Side-chain swaps in an antibody Fv modelled against a Flavobacterium PepSY-like protein

Target, a putative beta-lactamase-inhibitor-like PepSY-like domain-containing protein (possibly one domain of it): MTTKFGLQKTLLLGVASILSFACTAQKTTITLAELPAAAQSFVKANFPNQATSYIIKDKDFTETEYELKFTGGAEVEFDEKGNWKEVDANRSTMPATVLPKAIADYNAAHYKGLLVEKIEKKHWGYKLEFTNDLELEFDNSGKFLRIDD

Starting Fv: VH: QVQLVQSGAEVKKPGSSVKVSCKASGGTFSDDYLSWVRQAPGQGLEWMGGIILSDGAANYAQKFQGRVTITADESTSTAYMELSSLRSEDTAVYYCARPGYVDDSGFKLSPSAFDIWGQGTTVTVSS VL: QSALTQPASVSASPGQSITISCTGTSSDVGRKDHVSWYQQHPGKAPKLLIFDVSYRPSGVSHRFSGSKSGNTASLTISGLQAEDEADYYCSSYARGGRVVFGTGTKVTVL

In silico complex, binder last:
Amino acid sequence: MTTKFGLQKTLLLGVASILSFACTAQKTTITLAELPAAAQSFVKANFPNQATSYIIKDKDFTETEYELKFTGGAEVEFDEKGNWKEVDANRSTMPATVLPKAIADYNAAHYKGLLVEKIEKKHWGYKLEFTNDLELEFDNSGKFLRIDD
Amino acid sequence: QVQLVQSGAEVKKPGSSVKVSCKASGGTFSDDYLSWVRQAPGQGLEWMGGIILSDGAANYAQKFQGRVTITADESTSTAYMELSSLRSEDTAVYYCARPGYVDDSGFKLSPSAFDIWGQGTTVTVSS
Amino acid sequence: QSALTQPASVSASPGQSITISCTGTSSDVGRKDHVSWYQQHPGKAPKLLIFDVSYRPSGVSHRFSGSKSGNTASLTISGLQAEDEADYYCSSYARGGRVVFGTGTKVTVL
């Protein structure tokens, strides 16, 4: 059946499967002001002197995530409430303020000289990766759990 | 704490429709993604579709698109799955399932981490 | 669309370890860490064993562990026990709110 555009209810019902595919997943470029307040605060606290290259809002049916790329190369992922999930320094320097103090202290005591490339917040704690690909896991309080190679 | 109780077994003729209910109790209904999953005799689990309980938006597996309708009634804390144009291959146990685990840290679980399952509803389509 | 690929069956003696693979695509298993594992005994609804690739819900034995590399997730059952004899399914959450189950693996304890 060929459905003419303009029949809103019939178009939604008869073409809903086609249109719902087109409307169910969206990546859009947004501004810093359009991030959730918590994400804006995180950026101000940890990346105060960096310009953004792009910010992507990825809305996907049950999930909304935000990906922020700074011109210096660092990337941050936020959940739909604006809480950070991952900070990847890439070719830049991980801001010291991103790391929980217990994790920073552990690194200073046990891995002097290694640079943190990425930190991920998990529901059980943190996963941290150095630039030499060594990976560590910490609990929610920042207590060291194990090396994960 | 959250429990899902489904409607009773059904025997149907080919070409008819069936509507299975799934009533939630003991928790919040409106902030979750409830799915319908079926299992034919001797076969594996097959996702049919899901619904965002808070706004009624539903999505369906391509195989069932056009034959399945998933709805929810927030006032009765009940979700429904209706499957039309039944055929013998639709003979299966039909489950409703949803995430129920909430991390103490406030992390939202994956919408597909089905911690809570209904008891299942057997639908038999005999020709 | 296509089910995630699992071996049809795996068997081992009590006390041994087994690993069940679950292979999908970059659009599901390889997209994000939304992989779950379920145990199903005959006549029962499935039970969640693992979610987010490797997390065990409260009450699930430490003998169950999960991992993922690329498009393949794995469930390992160590110290195999008689009650582990069941069907096991993986699942993944794909774009567009879709859930995909694996083909299922029957575990037999010899």

The site combines strand residues, including D58, D60, E63, E65 and K121, with loop residues, notably F61, T62 and K122 to W124. Binder residues carry H: (heavy) or L: (light) and are numbered sequentially along each chain; target residues have no prefix. All structures and changes in binding come from computation, not experiment. Each mutant is built on the running best, initially the starting Fv, and compared with it.

With H:Y33L, predicted binding is essentially unchanged. In CDR-H1, leucine rests against F61 and T62 as tyrosine did, suggesting that a nonpolar side chain suffices. L:R95 gains a salt bridge to D60 and H:A57 loses touch with F61. The swap is not kept.

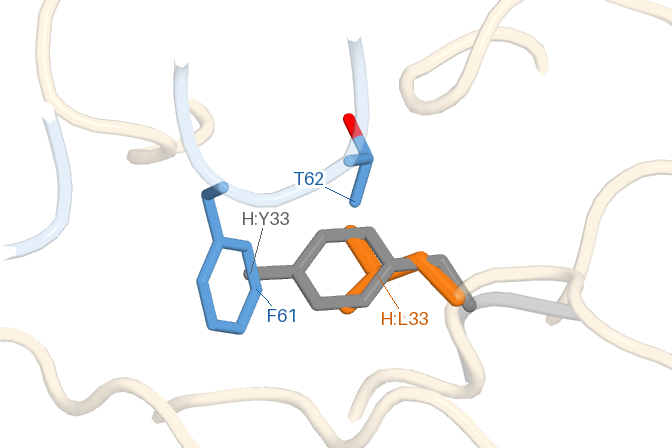
H:Y33L beside F61 and T62, with the old side chain gray, the new one orange and target residues blue. In every panel, a dashed line is a polar contact in that particular model; the description keeps to bonds found in a majority of the models.

H:Y33D+H:F107Y+L:Y93F gives a large predicted loss. The mutant cannot be placed reliably, so only the old contacts offer clues. Aspartate puts charge where H:Y33 lay against F61, and phenylalanine lacks the hydroxyl L:Y93 could offer T62. Either may cost binding, as may altering H:F107 beside H123.

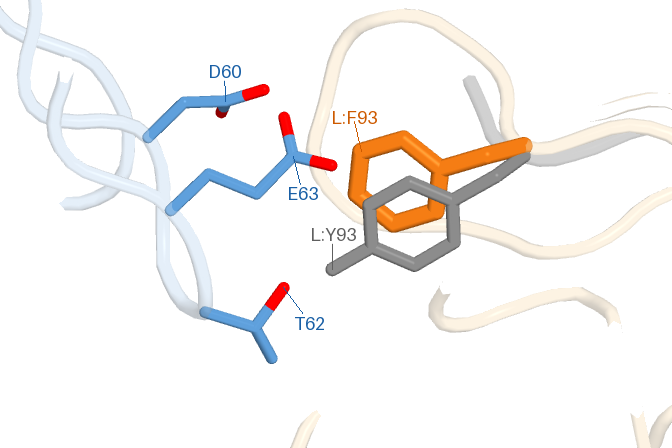
L:Y93F near D60, T62 and E63, laid onto the earlier design's pose.

H:A57T+H:A58I+L:D33Y is expected to be a weaker binder, and its position is uncertain. Two CDR-H2 alanines near F61 become branched and might crowd its ring, while tyrosine cannot reproduce the salt bridge from L:D33 to K122.

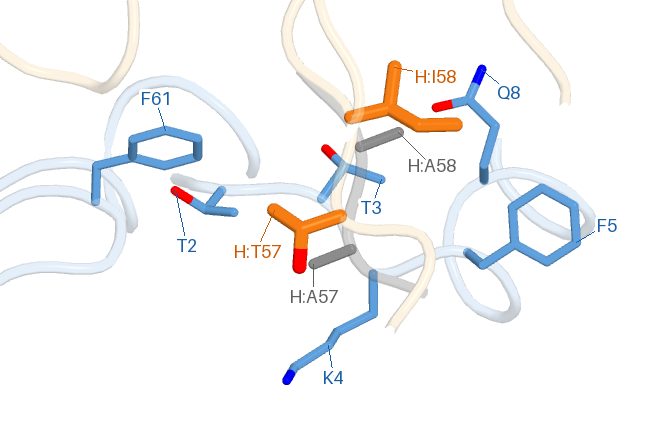
H:A58I and H:A57T with F61 and N-terminal target residues including F5.

For H:A58L+L:H34N+L:R95K, predicted affinity decreases, and no dependable binding geometry emerges. L:H34 hydrogen-bonded to E63, and L:R95 paired with D58. Asparagine and lysine preserve polarity and charge, respectively, but may not reach the same partners. H:A58 only grazed F61.

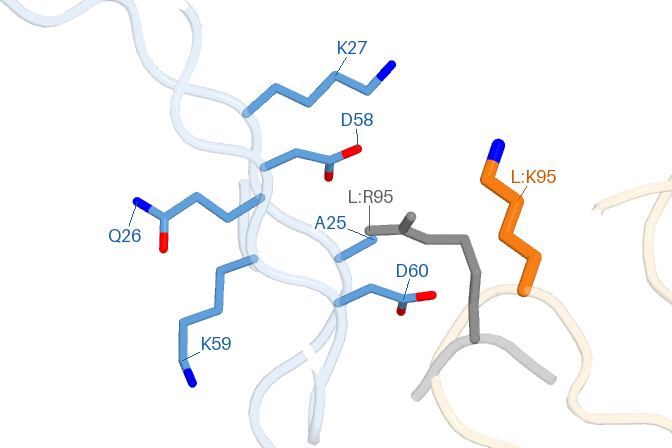
L:R95K with A25 to K27 and D58 to D60.

H:P111S+L:R95K is predicted to destabilize the complex. With the new arrangement unresolved, one possibility is that serine loosens CDR-H3 where proline sat against T62. Lysine again replaces the arginine facing D58, but its own effect is not isolated.

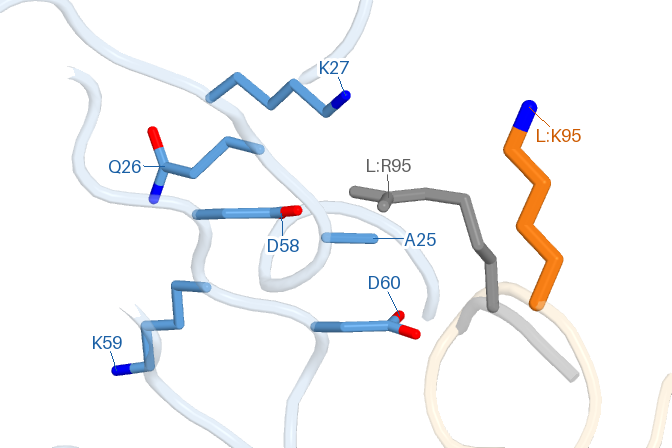
L:R95K and nearby target residues, including K27, D58 and D60.

Predicted binding is reduced for H:S105F+L:R95Y, whose placement is also doubtful. H:S105 had no lasting target contact, whereas tyrosine at L:95 removes the charge that paired with D58. Each replacement of this arginine has accompanied a predicted loss, though always alongside other swaps.

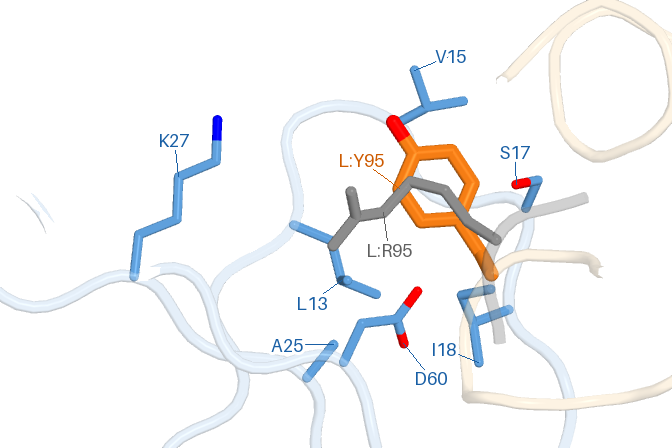
L:R95Y with target residues including I18, A25, K27 and D60.

H:P111R alone brings a predicted loss and leaves the docking uncertain. Although acidic E63 is nearby, a long cationic side chain appears a poor substitute for proline against T62. As with serine, losing the ring may change the shape of the loop.

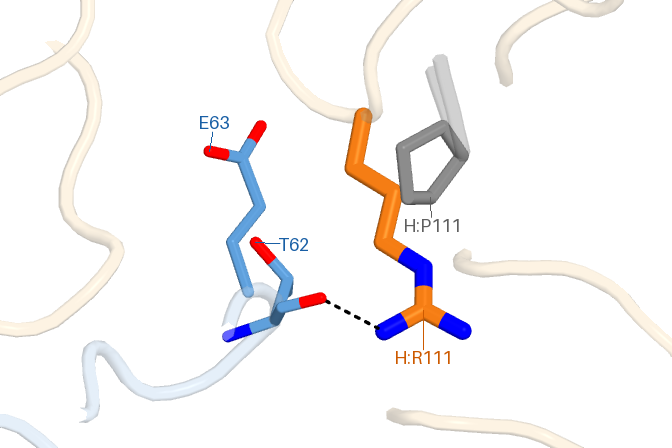
H:P111R beside T62 and E63.

With H:Y33L+H:F114M, predicted affinity increases, and this mutant becomes the running best. H:L33 retains the contacts with F61 and T62. Since that swap alone was neutral, the gain points to H:F114M, at least alongside leucine. Neither residue at H:114 steadily touches the target, so methionine may act by repositioning CDR-H3. Consistent with this, H:K108 gains a hydrogen bond to the T62 backbone and a salt bridge to E80.

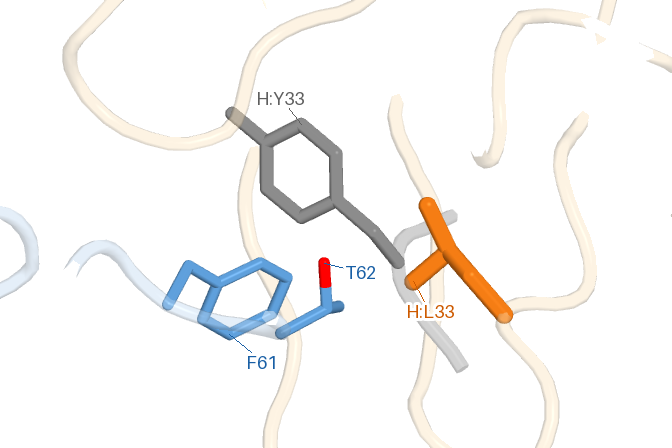
H:Y33L with F61 and T62.

H:F107L is predicted to stabilize the complex and is carried forward. Leucine lies against K121, K122 and H123, as phenylalanine does in the preceding design. The new contacts come from its neighbors: H:S105 packs against and hydrogen-bonds to H123, and H:D104 meets N140. The smaller side chain may let CDR-H3 settle closer.

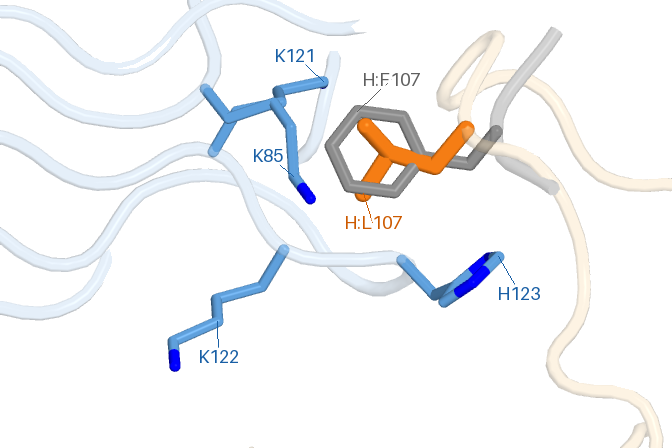
H:F107L among K85, K121, K122 and H123.

For H:A58Y+H:K108E+L:Y55F, predicted affinity decreases sharply. The binder shifts, and H:Y58 meets S20, F21 and A22, forming a backbone hydrogen bond with F21. H:E108 gives up the bond to T62 and sits near E80, where like charges probably repel. In CDR-L2, L:F55 keeps W124 but loses H123, as does H:D103. The new contacts apparently fail to compensate.

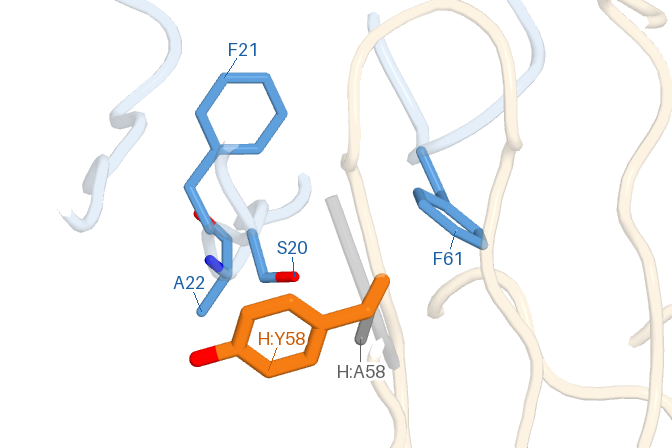
H:A58Y with S20, F21, A22 and F61, the old binder laid onto the new pose.

H:L33Y+H:L107F+L:H34Y, which restores two original aromatics, is expected to bind more weakly. H:Y33 and L:Y34 keep their predecessors' contacts, but H:F107 misses K121. The H:S105 bond to H123 and the H:D104 contact with N140 disappear, reversing what leucine brought and making H:107 a likely contributor.

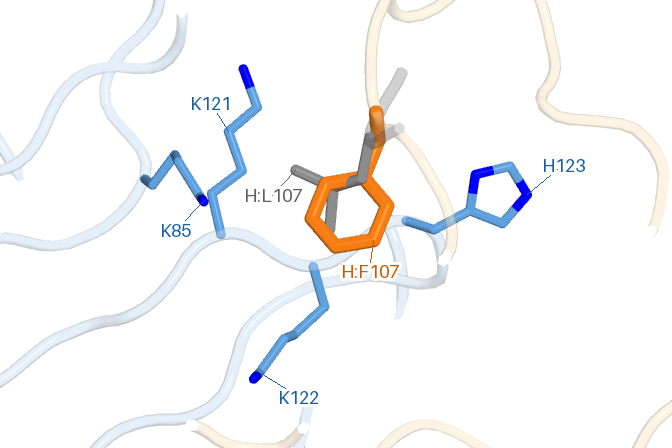
H:L107F with K85 and K121 to H123.

Predicted binding is greatly reduced with H:I52L+H:S105K+H:K108F, and no trustworthy complex is obtained. All three positions had contacts: H:I52 with F61 and T62, H:S105 with H123, and H:K108 with the T62 backbone. Lysine at H:105 may be repelled by K121 and K122, and phenylalanine offers no side-chain hydrogen bond donor.

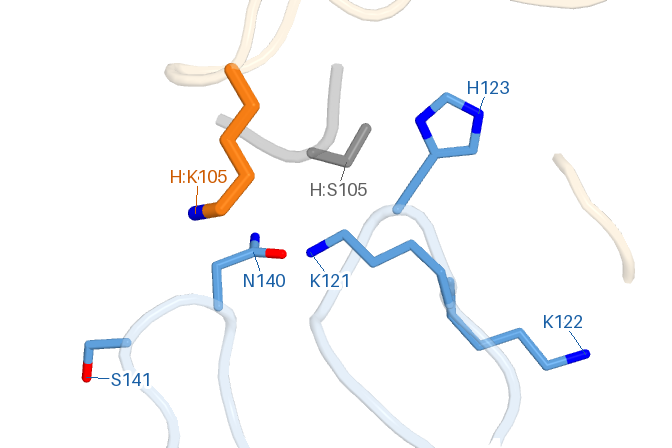
H:S105K near K121 to H123, N140 and S141, laid onto the earlier design's pose.

H:L33Y+H:L107F+L:K32H produces a large predicted loss, without a well-defined binding mode. The same two reversions fared less badly with L:H34Y, which casts suspicion on L:K32H. Lysine bridged both E63 and E65, a role that shorter, mostly neutral histidine is unlikely to fill.

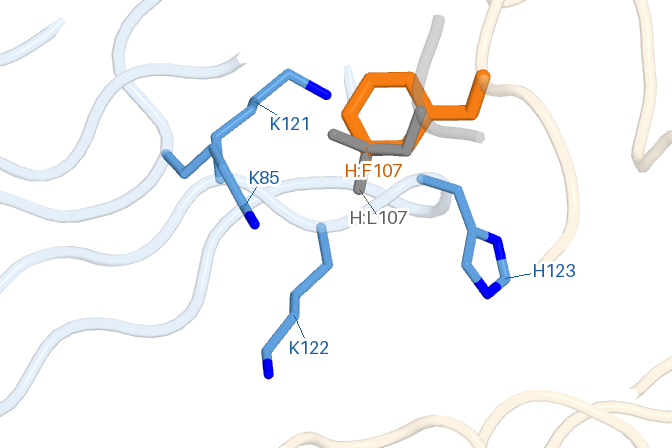
H:L107F alongside K85, K121, K122 and H123.

H:L53I+L:Y93V is predicted to destabilize the complex substantially. In CDR-L3, valine gives up tyrosine's hydrogen bond to T62 and its packing against T62 and E63. H:53 has no steady target contact before or after, yet H:D104 leaves N140 and H:L107 leaves K121. The two swaps' contributions cannot be separated.

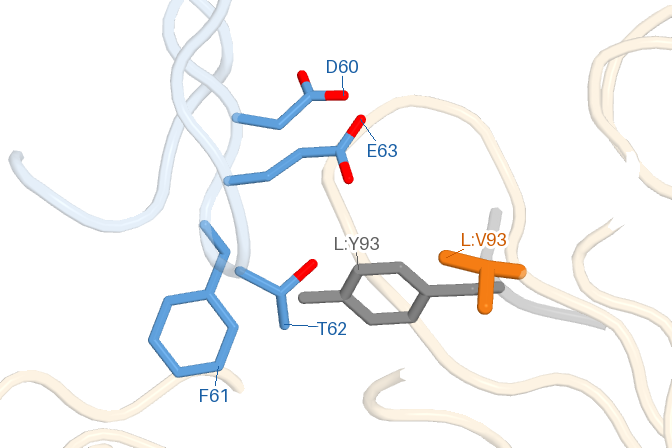
L:Y93V with D60 through E63.

With H:D32N+H:L53I, predicted affinity decreases. Neither position steadily touches the target, so direct contacts do not explain the result. H:I52 loses F61, and H:D104 again loses N140. H:L53I is shared with the previous mutant, and its branching near the backbone might disturb CDR-H2.

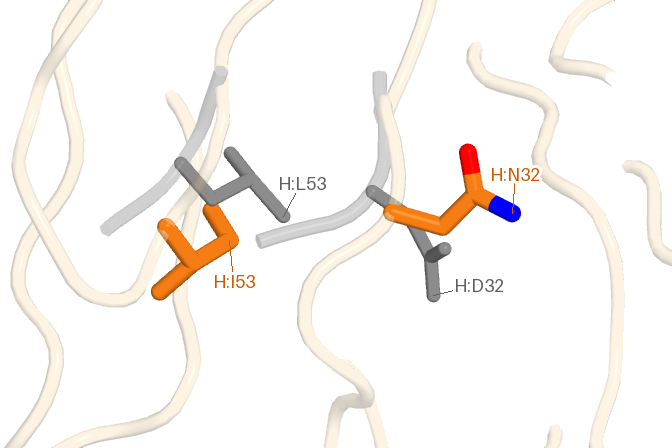
H:D32N and H:L53I, with no target residue close enough to draw.

H:D32N+L:H34Y+L:Y93V gives a predicted gain and becomes the running best. L:Y34 hydrogen-bonds to and packs against E63, as histidine did, while H:N32 and L:V93 make no steady target contact. H:A57 regains F61, but H:I52 loses T62, and salt bridges from L:R31 to E63 and L:R95 to D60 vanish. These contacts do not readily explain the gain. Each swap appeared earlier in a mutant with reduced predicted binding, so context seems to matter; perhaps the smaller L:V93 makes room for L:Y34. None can be credited alone.

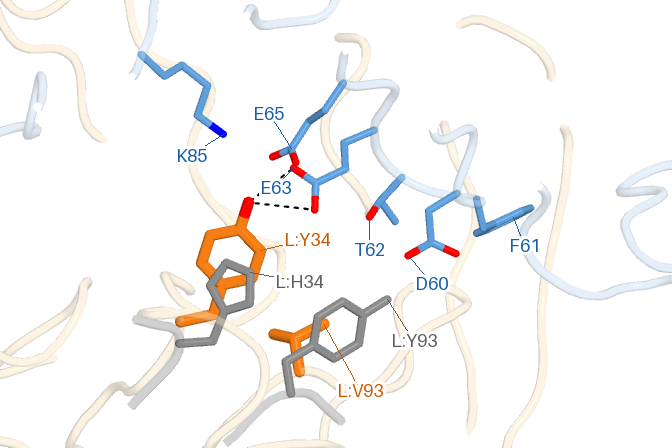
L:H34Y and L:Y93V with D60 to E63, E65 and K85.

The best design overall carries H:D32N+H:Y33L+H:F107L+H:F114M+L:H34Y+L:Y93V. It is expected to be a much stronger binder than the starting Fv, although its modelled interface is only moderately certain.

Final Fv: VH: QVQLVQSGAEVKKPGSSVKVSCKASGGTFSDNLLSWVRQAPGQGLEWMGGIILSDGAANYAQKFQGRVTITADESTSTAYMELSSLRSEDTAVYYCARPGYVDDSGLKLSPSAMDIWGQGTTVTVSS VL: QSALTQPASVSASPGQSITISCTGTSSDVGRKDYVSWYQQHPGKAPKLLIFDVSYRPSGVSHRFSGSKSGNTASLTISGLQAEDEADYYCSSVARGGRVVFGTGTKVTVL

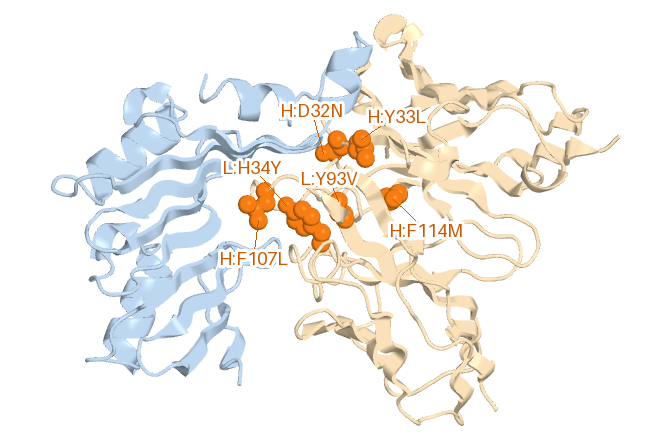
The whole final complex, with the target pale blue, the binder pale orange and side chains that differ from the start as orange spheres.

The predictions favor a binder that grips both target loops and complements the charges beside them. F61 and T62 take mostly nonpolar packing from H:L33, H:I52, H:A57 and H:P111, with H:K108 bonding to the T62 backbone. Around K121 to W124, leucine is preferred to phenylalanine at H:107, with small polar H:D103 and H:S105 bonding to H123 and aromatic L:F51 and L:Y55 alongside. Methionine at H:114 appears to help indirectly.

The favored charge pattern sets L:K32 against E63 and E65, L:R95 against D58, and L:D33 against K122. E63 also takes a hydrogen bond from L:34, where tyrosine is favored in combination with L:V93 and H:N32. The predictions argue against replacing H:P111 and, less firmly because the swaps came in groups, against disrupting these charge pairs, placing acid at H:33 or H:108, enlarging H:58 or H:105, and introducing isoleucine at H:53.